Side-chain swaps in a nanobody against a folate pathway kinase

The target is 2-amino-4-hydroxy-6-hydroxymethyldihydropteridine diphosphokinase from Thermaceae: MHRYAIALGSNLGDRLAYLRQGLALLLQRTDAFELCSSQVYDTDPVGGPEGQNTYLNAAVTFKSRLEPPVLLEHLLAIERQAGRKRHRPNEPRTLDLDLLLCDALRLQTPALTLPHPRMHLRAFVLVPLAEIAPDWVVPGLEQSVGALQARLGTAGVRPTGLRL

The starting binder is a nanobody of 122 residues: QVQLVESGGGMVQPGGSLRLSCAASGFTFSGFFMSWVRRAPGKGPEWVSTIGPQLGITNYADSVKGRFTISRDNAKNTLYLQMNSLKPEDTALYYCARVGRYSLRDSEYDHWGQGTQVTVSS

The site on the target includes a helical stretch from Pro69 to Arg80, a segment of strand and loop from Thr109 to Pro117, and loops bearing Arg93, Arg118 and Arg122. The nanobody meets it with its three binding loops, CDR1 to CDR3, and part of its framework. Numbering runs sequentially along each chain and follows no antibody scheme. All structures and binding effects here are computed, not measured.

Step 1. Q: What happens on changing the binder's phenylalanine 33 to tyrosine, in CDR1? A: The swap is predicted to weaken binding relative to the start. Phe33 rests against the target's Leu72, Glu73 and Leu76, whereas the tyrosine variant cannot be placed reliably. The added hydroxyl may be unwelcome against this largely greasy patch.

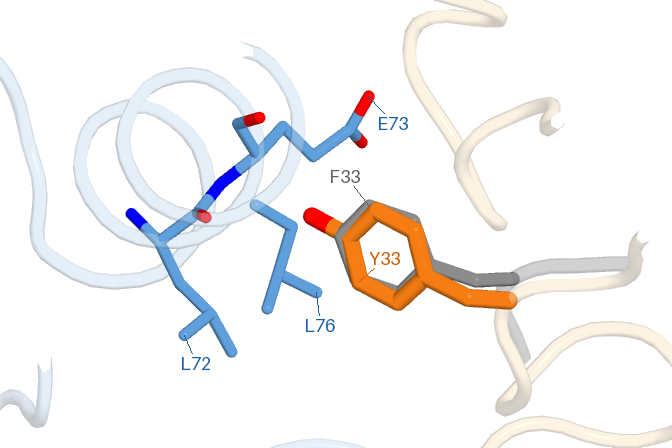
Phenylalanine 33 (old side chain, gray) to tyrosine (new, orange), with the target's Leu72, Glu73 and Leu76 in blue. In every panel, a dashed line is a polar contact in that particular model; the text counts only contacts that most of the models share.

Step 2. Q: How does proline 53 to glycine, in CDR2, fare? A: It too is predicted to weaken binding. Pro53 only grazes the target's Glu73, and the variant has no dependable bound structure. Proline restricts a backbone while glycine frees it, so Pro53 probably matters for the shape of the loop.

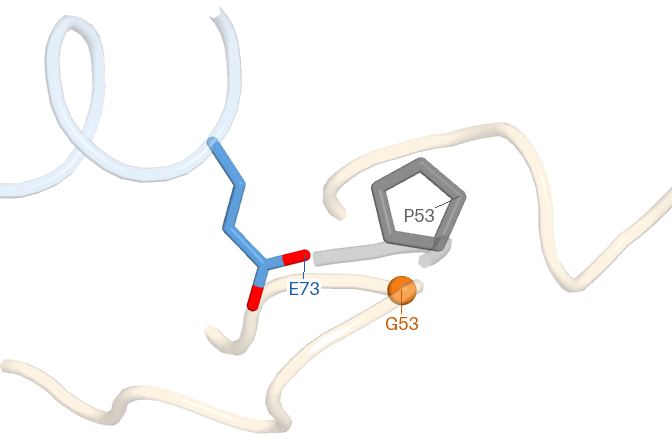
Proline 53 to glycine, beside the target's Glu73.

Step 3. Q: What about leucine 104 to lysine, in CDR3? A: Predicted binding stays about the same. Leu104 lies against the target's Asp98, His116, Arg118, Arg122, Phe124 and Val125. Lysine instead forms a salt bridge with target Glu79, touches Asp96 and hydrogen-bonds through its backbone to Arg93. Neighboring binder residues gain and lose contacts too, and the changes appear to cancel. The start remains the best design so far.

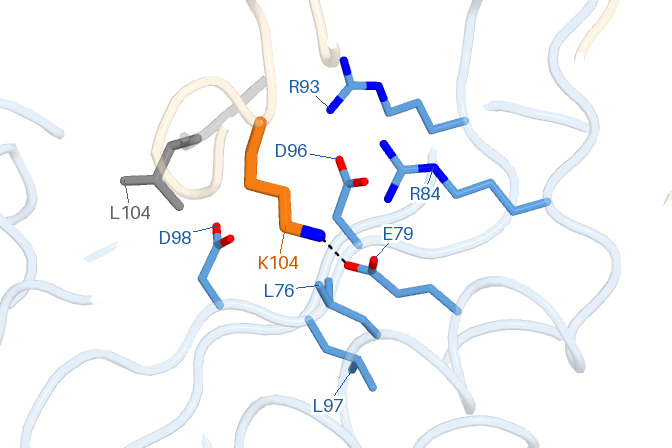
Leucine 104 to lysine, with target residues including Glu79, Arg93 and Asp96.

Step 4. Q: What about leucine 104 to aspartate? A: This swap is predicted to strengthen binding greatly, and it is carried forward. The contacts do not explain why: leucine's packing disappears, aspartate only brushes the target's Arg93 and Arg118, and the binder's Tyr102 and Arg105 lose hydrogen bonds. One plausible reading is that a negative charge suits these arginine-rich surroundings even without close contact, an attraction that neither leucine nor lysine offers.

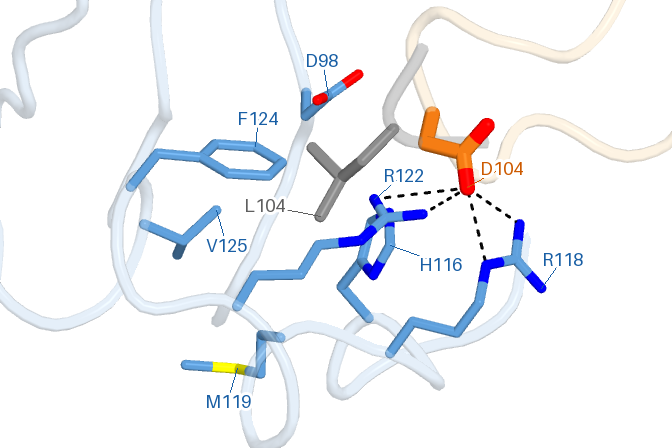
Leucine 104 to aspartate, with target residues including Asp98, Arg118 and Arg122.

Step 5. Q: What does isoleucine 57 to asparagine do in CDR2? A: It is predicted to weaken binding sharply against the best design so far. Ile57 packs against the target's Glu73 and His74 while its backbone hydrogen-bonds to Glu73. The variant's placement is uncertain, but a polar amide is probably a poor substitute for that branched hydrocarbon.

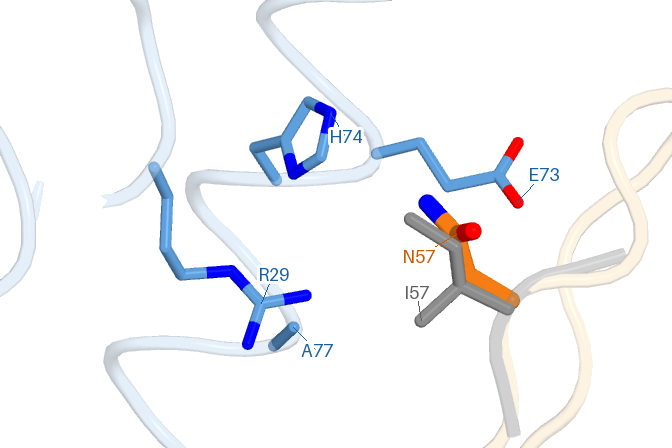
Isoleucine 57 to asparagine, with the variant laid onto the earlier design's pose near the target's Glu73 and His74.

Step 6. Q: How does serine 103 to lysine, in CDR3, compare? A: There is essentially no change in predicted binding, so serine stays. Ser103 hardly reaches the target's Asp98 and Arg118. Lysine makes salt bridges with target Glu79 and Asp98 and a hydrogen bond to the backbone of Leu97, but also presses against positively charged Arg93. That repulsion, along with the cost of shedding water, may offset the gains.

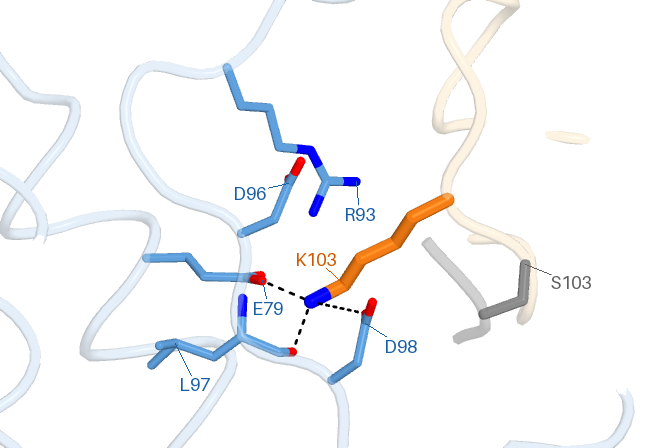
Serine 103 to lysine, with the old binder laid onto the new pose near the target's Glu79, Arg93 and Asp98.

Step 7. Q: What follows from threonine 50 to isoleucine, in CDR2? A: Binding is predicted to weaken substantially. Threonine skims the target's Arg80, and isoleucine packs against it. Although some contacts form elsewhere, binder Phe33 loses target Leu72 and binder Gln54 loses target Pro69. The extra bulk may shift how the nanobody sits on the helix.

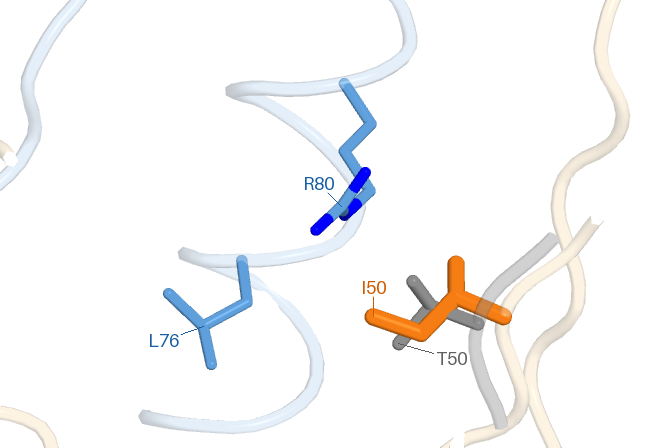
Threonine 50 to isoleucine, beside the target's Leu76 and Arg80.

Step 8. Q: What is the effect of arginine 101 to tyrosine, in CDR3? A: Predicted binding holds roughly level, and the swap is not kept. Arg101 hydrogen-bonds to the backbone of target Thr109 and touches Ala111. Tyrosine lies against target Leu72, Leu76 and Leu112 and bonds to the backbone of Leu99. An aromatic ring suits those leucines, but apparently only repays what is given up.

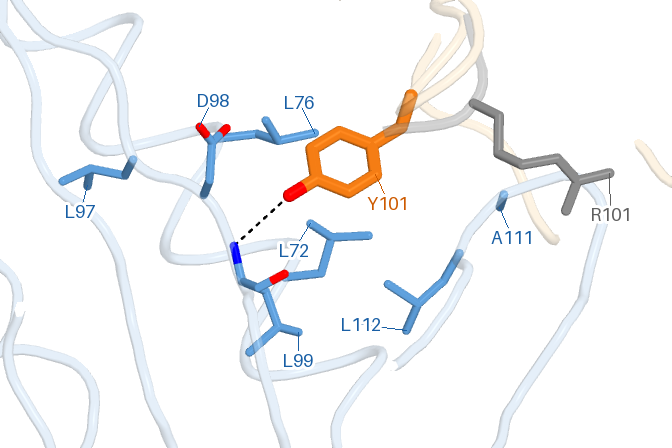
Arginine 101 to tyrosine, with target residues including Leu72, Leu76, Leu99 and Leu112.

Step 9. Q: How does asparagine 59 to isoleucine, in CDR2, turn out? A: The swap is predicted to weaken binding by a wide margin. Asn59 leans on the target's Arg80. Isoleucine keeps that contact and adds target Ala77, while binder Gln54 parts from target Pro69. These small shifts hardly explain so large a loss, though a polar side chain may be the better neighbor for the arginine.

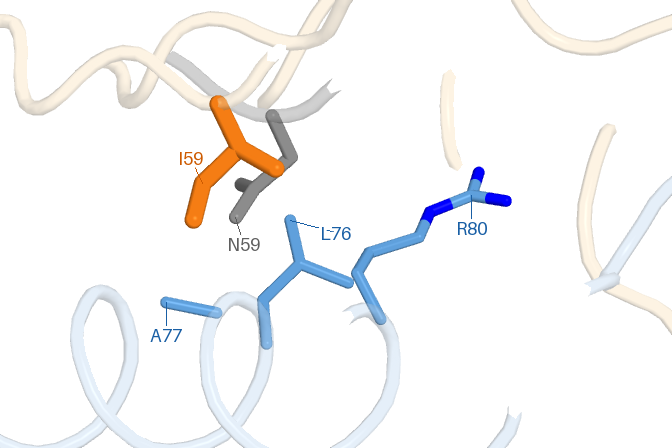
Asparagine 59 to isoleucine, beside the target's Leu76, Ala77 and Arg80.

Step 10. Q: What happens with glycine 31 to arginine, in CDR1? A: This is predicted to weaken binding. Both residues make only glancing contact with the target's Ala111, so the contacts offer no explanation. A long, charged side chain may be awkward at this edge of the site.

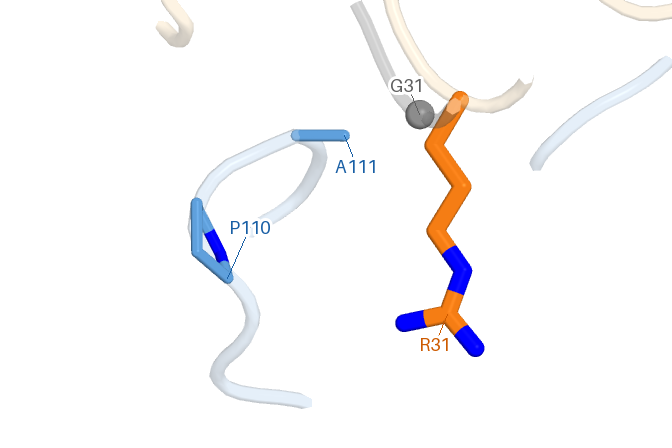
Glycine 31 to arginine, near the target's Pro110 and Ala111.

Step 11. Q: And glycine 31 to alanine? A: Predicted binding is about unchanged, and glycine stays. The faint contact with target Ala111 persists. Since a methyl group is tolerated, arginine's trouble probably lies in its size or charge more than in the loss of glycine's flexibility.

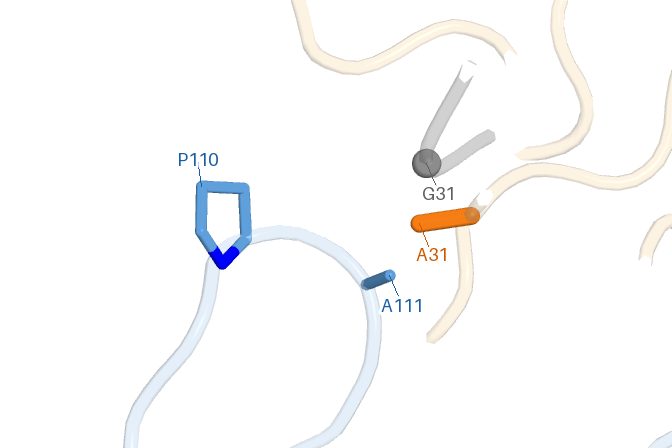
Glycine 31 to alanine, near the target's Pro110 and Ala111.

Step 12. Q: What does glutamine 54 to isoleucine do in CDR2? A: It is predicted to strengthen binding, and joins Asp104 in the best design so far. Either residue sits against the target's Pro69 and hydrogen-bonds through its backbone to Glu73. With the partners unchanged, the likely difference is that a nonpolar side chain better matches proline's hydrocarbon ring.

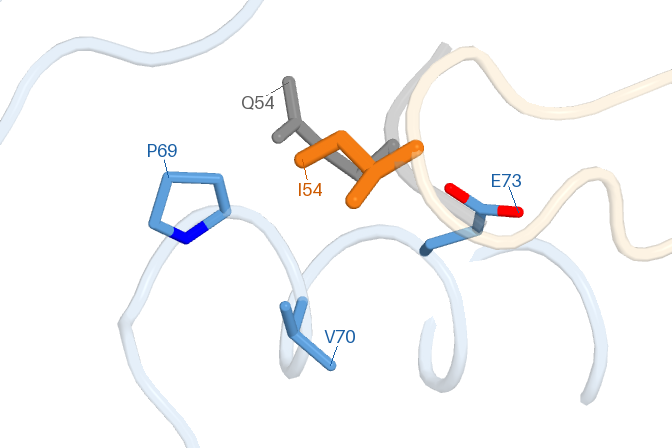
Glutamine 54 to isoleucine, beside the target's Pro69, Val70 and Glu73.

Step 13. Q: How does isoleucine 57 to tyrosine, in CDR2, fare? A: Binding is predicted to weaken greatly. Tyrosine touches the target's Ala77 but gives up isoleucine's packing on Glu73 and His74 and the backbone bond to Glu73. Binder Phe33 also loses target Leu72, and binder Trp47 and Asn59 lose target Arg80. The large ring seems to disturb the fit along the helix.

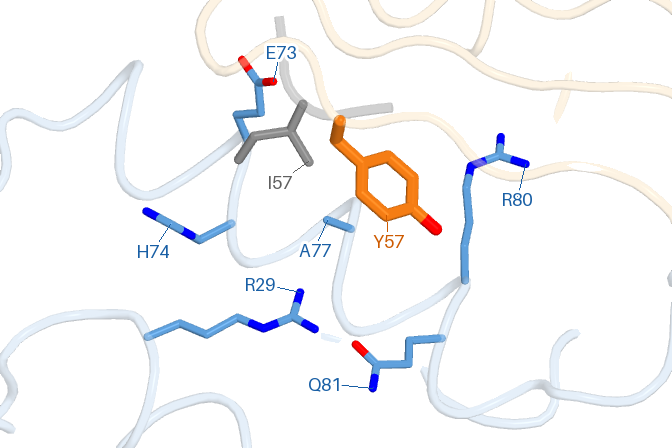
Isoleucine 57 to tyrosine, with target residues including Glu73, His74, Ala77 and Arg80.

Step 14. Q: What comes of tyrosine 102 to asparagine, in CDR3? A: The swap is predicted to strengthen binding and is kept. Tyr102 contacts the target's Leu72 and Leu97 through Leu99, with a hydrogen bond to the Leu97 backbone. Asparagine retains the backbone pairing with target Ala111, settles against Leu112 and bonds to the backbone of Thr113. Elsewhere, binder Thr50 meets target Leu76, and binder Arg105 gains hydrogen bonds to target Asn11 and Tyr55. The compact amide may let the loop follow the target's strand more closely.

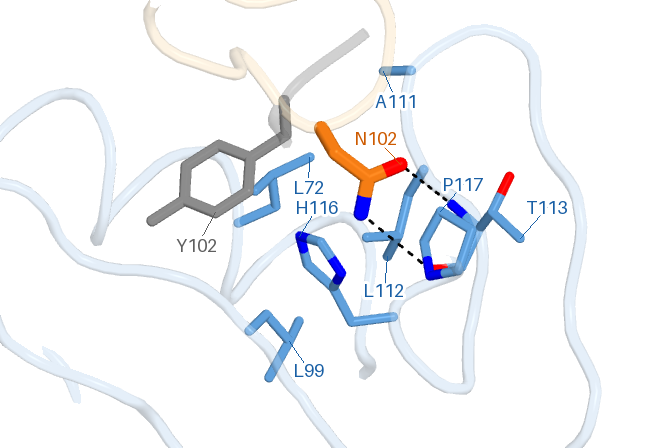
Tyrosine 102 to asparagine, with target residues including Ala111, Leu112 and Thr113.

Step 15. Q: What about serine 103 to arginine, next door? A: Predicted binding scarcely moves, so serine remains. Ser103 now has no consistent partner, while arginine forms a salt bridge with target Glu79. Binder Arg105 gains target Phe124 but loses its bond to Asn11, and binder Tyr109 loses its bond to target Arg80. As with lysine here, the charge pairing appears to bring no net benefit.

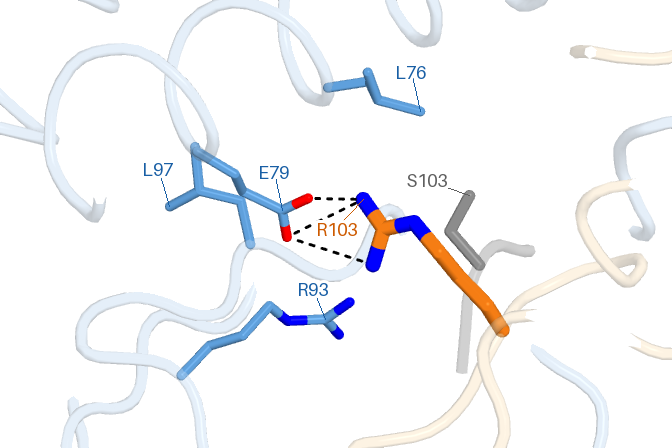
Serine 103 to arginine, with target residues including Glu79 and Arg93.

Step 16. Q: How does arginine 101 to threonine, in CDR3, compare? A: Binding is predicted to strengthen, making this the best design so far. Arg101 by now stretches along the target from Gln108 to Leu112. Threonine lets go of target Gln108 and Thr109 but keeps the hydrogen bond to the Pro110 backbone and the packing on Pro110, Ala111 and Leu112. Binder Asn102 gains target His116, and the backbone of binder Asp104 bonds to target Arg93. Being shorter than arginine or tyrosine, threonine may help its neighbors seat themselves.

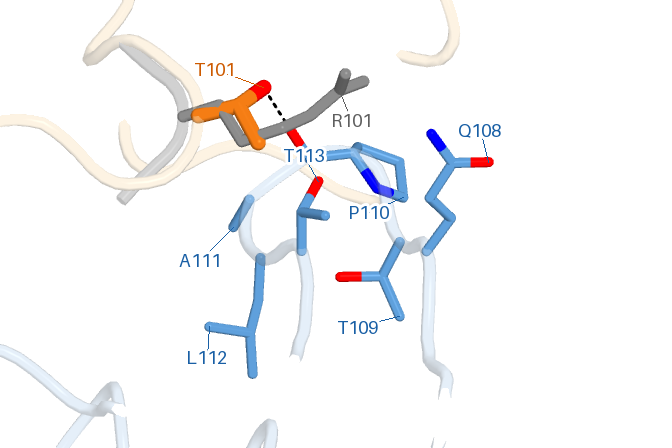
Arginine 101 to threonine, alongside the target's Gln108 through Thr113.

Step 17. Q: What does isoleucine 57 to tyrosine do now that CDR3 has changed? A: It is again predicted to weaken binding, though less severely. This time tyrosine preserves the contacts with target Glu73 and His74. Binder Asp106 gains a salt bridge with target Arg118, while binder Asn102 loses target Pro117. The contacts do not clearly account for the loss, but isoleucine's shape seems to fit better in both settings.

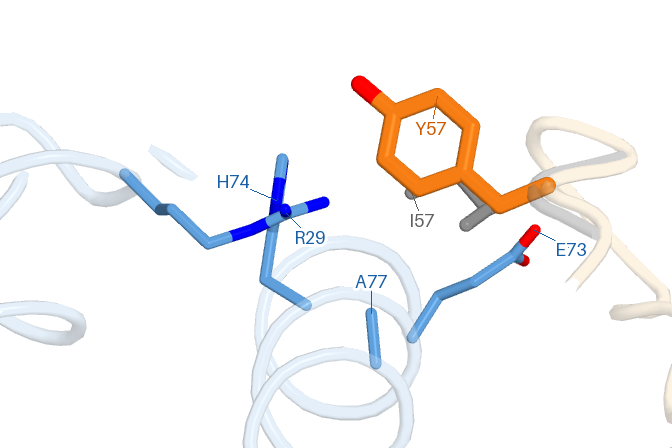
Isoleucine 57 to tyrosine, near the target's Arg29, Glu73, His74 and Ala77.

Step 18. Q: What is the effect of leucine 55 to tyrosine, in CDR2? A: The swap is predicted to weaken binding, so leucine stays. Leu55 nestles against the target's Val70, Glu73 and His74. Tyrosine keeps the backbone bond to Glu73 but packs only against Val70. Binder Pro53 gains contact with target Glu73, while binder Ile54 comes off target Pro69, suggesting that the ring nudges the loop out of place.

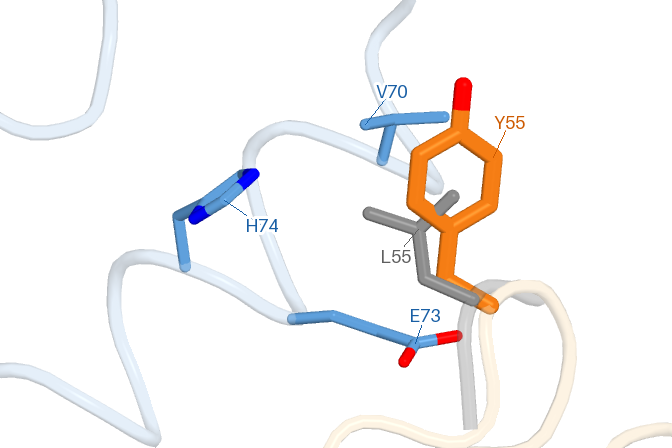
Leucine 55 to tyrosine, beside the target's Val70, Glu73 and His74.

The best design overall carries Ile54, Thr101, Asn102 and Asp104, and is predicted to bind far more strongly than the start, with a confidently modelled interface: QVQLVESGGGMVQPGGSLRLSCAASGFTFSGFFMSWVRRAPGKGPEWVSTIGPILGITNYADSVKGRFTISRDNAKNTLYLQMNSLKPEDTALYYCARVGTNSDRDSEYDHWGQGTQVTVSS

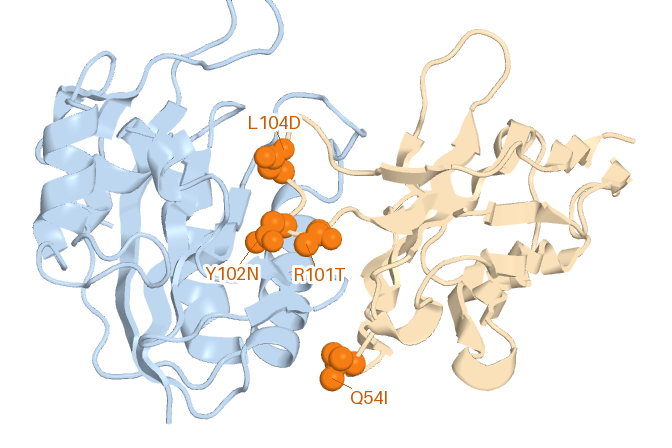
The whole final complex, with the target pale blue, the binder pale orange and side chains that differ from the start as orange spheres.

Along the target's helix, the predictions favor a CDR2 whose backbone, from positions 54 to 57, hydrogen-bonds to target Glu73. Branched, nonpolar side chains suit binder positions 54, 55 and 57, where they cover target Pro69, Val70 and His74. The binder's Phe33, Trp47, Thr50 and Asn59 continue the packing toward target Arg80, which pairs with binder Glu108, and binder Pro53 probably holds CDR2 in shape.

In CDR3, the predictions favor compact polar residues at 101 and 102 that bond to the target's backbone at Pro110, Ala111 and Thr113. They also favor a negative charge at 104, where aspartate forms salt bridges with target Arg118 and Arg122 in the final model. A positive charge at binder position 103 adds no clear benefit.

The binder swaps to avoid, by these predictions, are tyrosine at 33, 55 or 57, asparagine at 57, isoleucine at 50 or 59, glycine at 53 and arginine at 31. Matching size and charge to each patch of this target appears to count for more than adding contacts.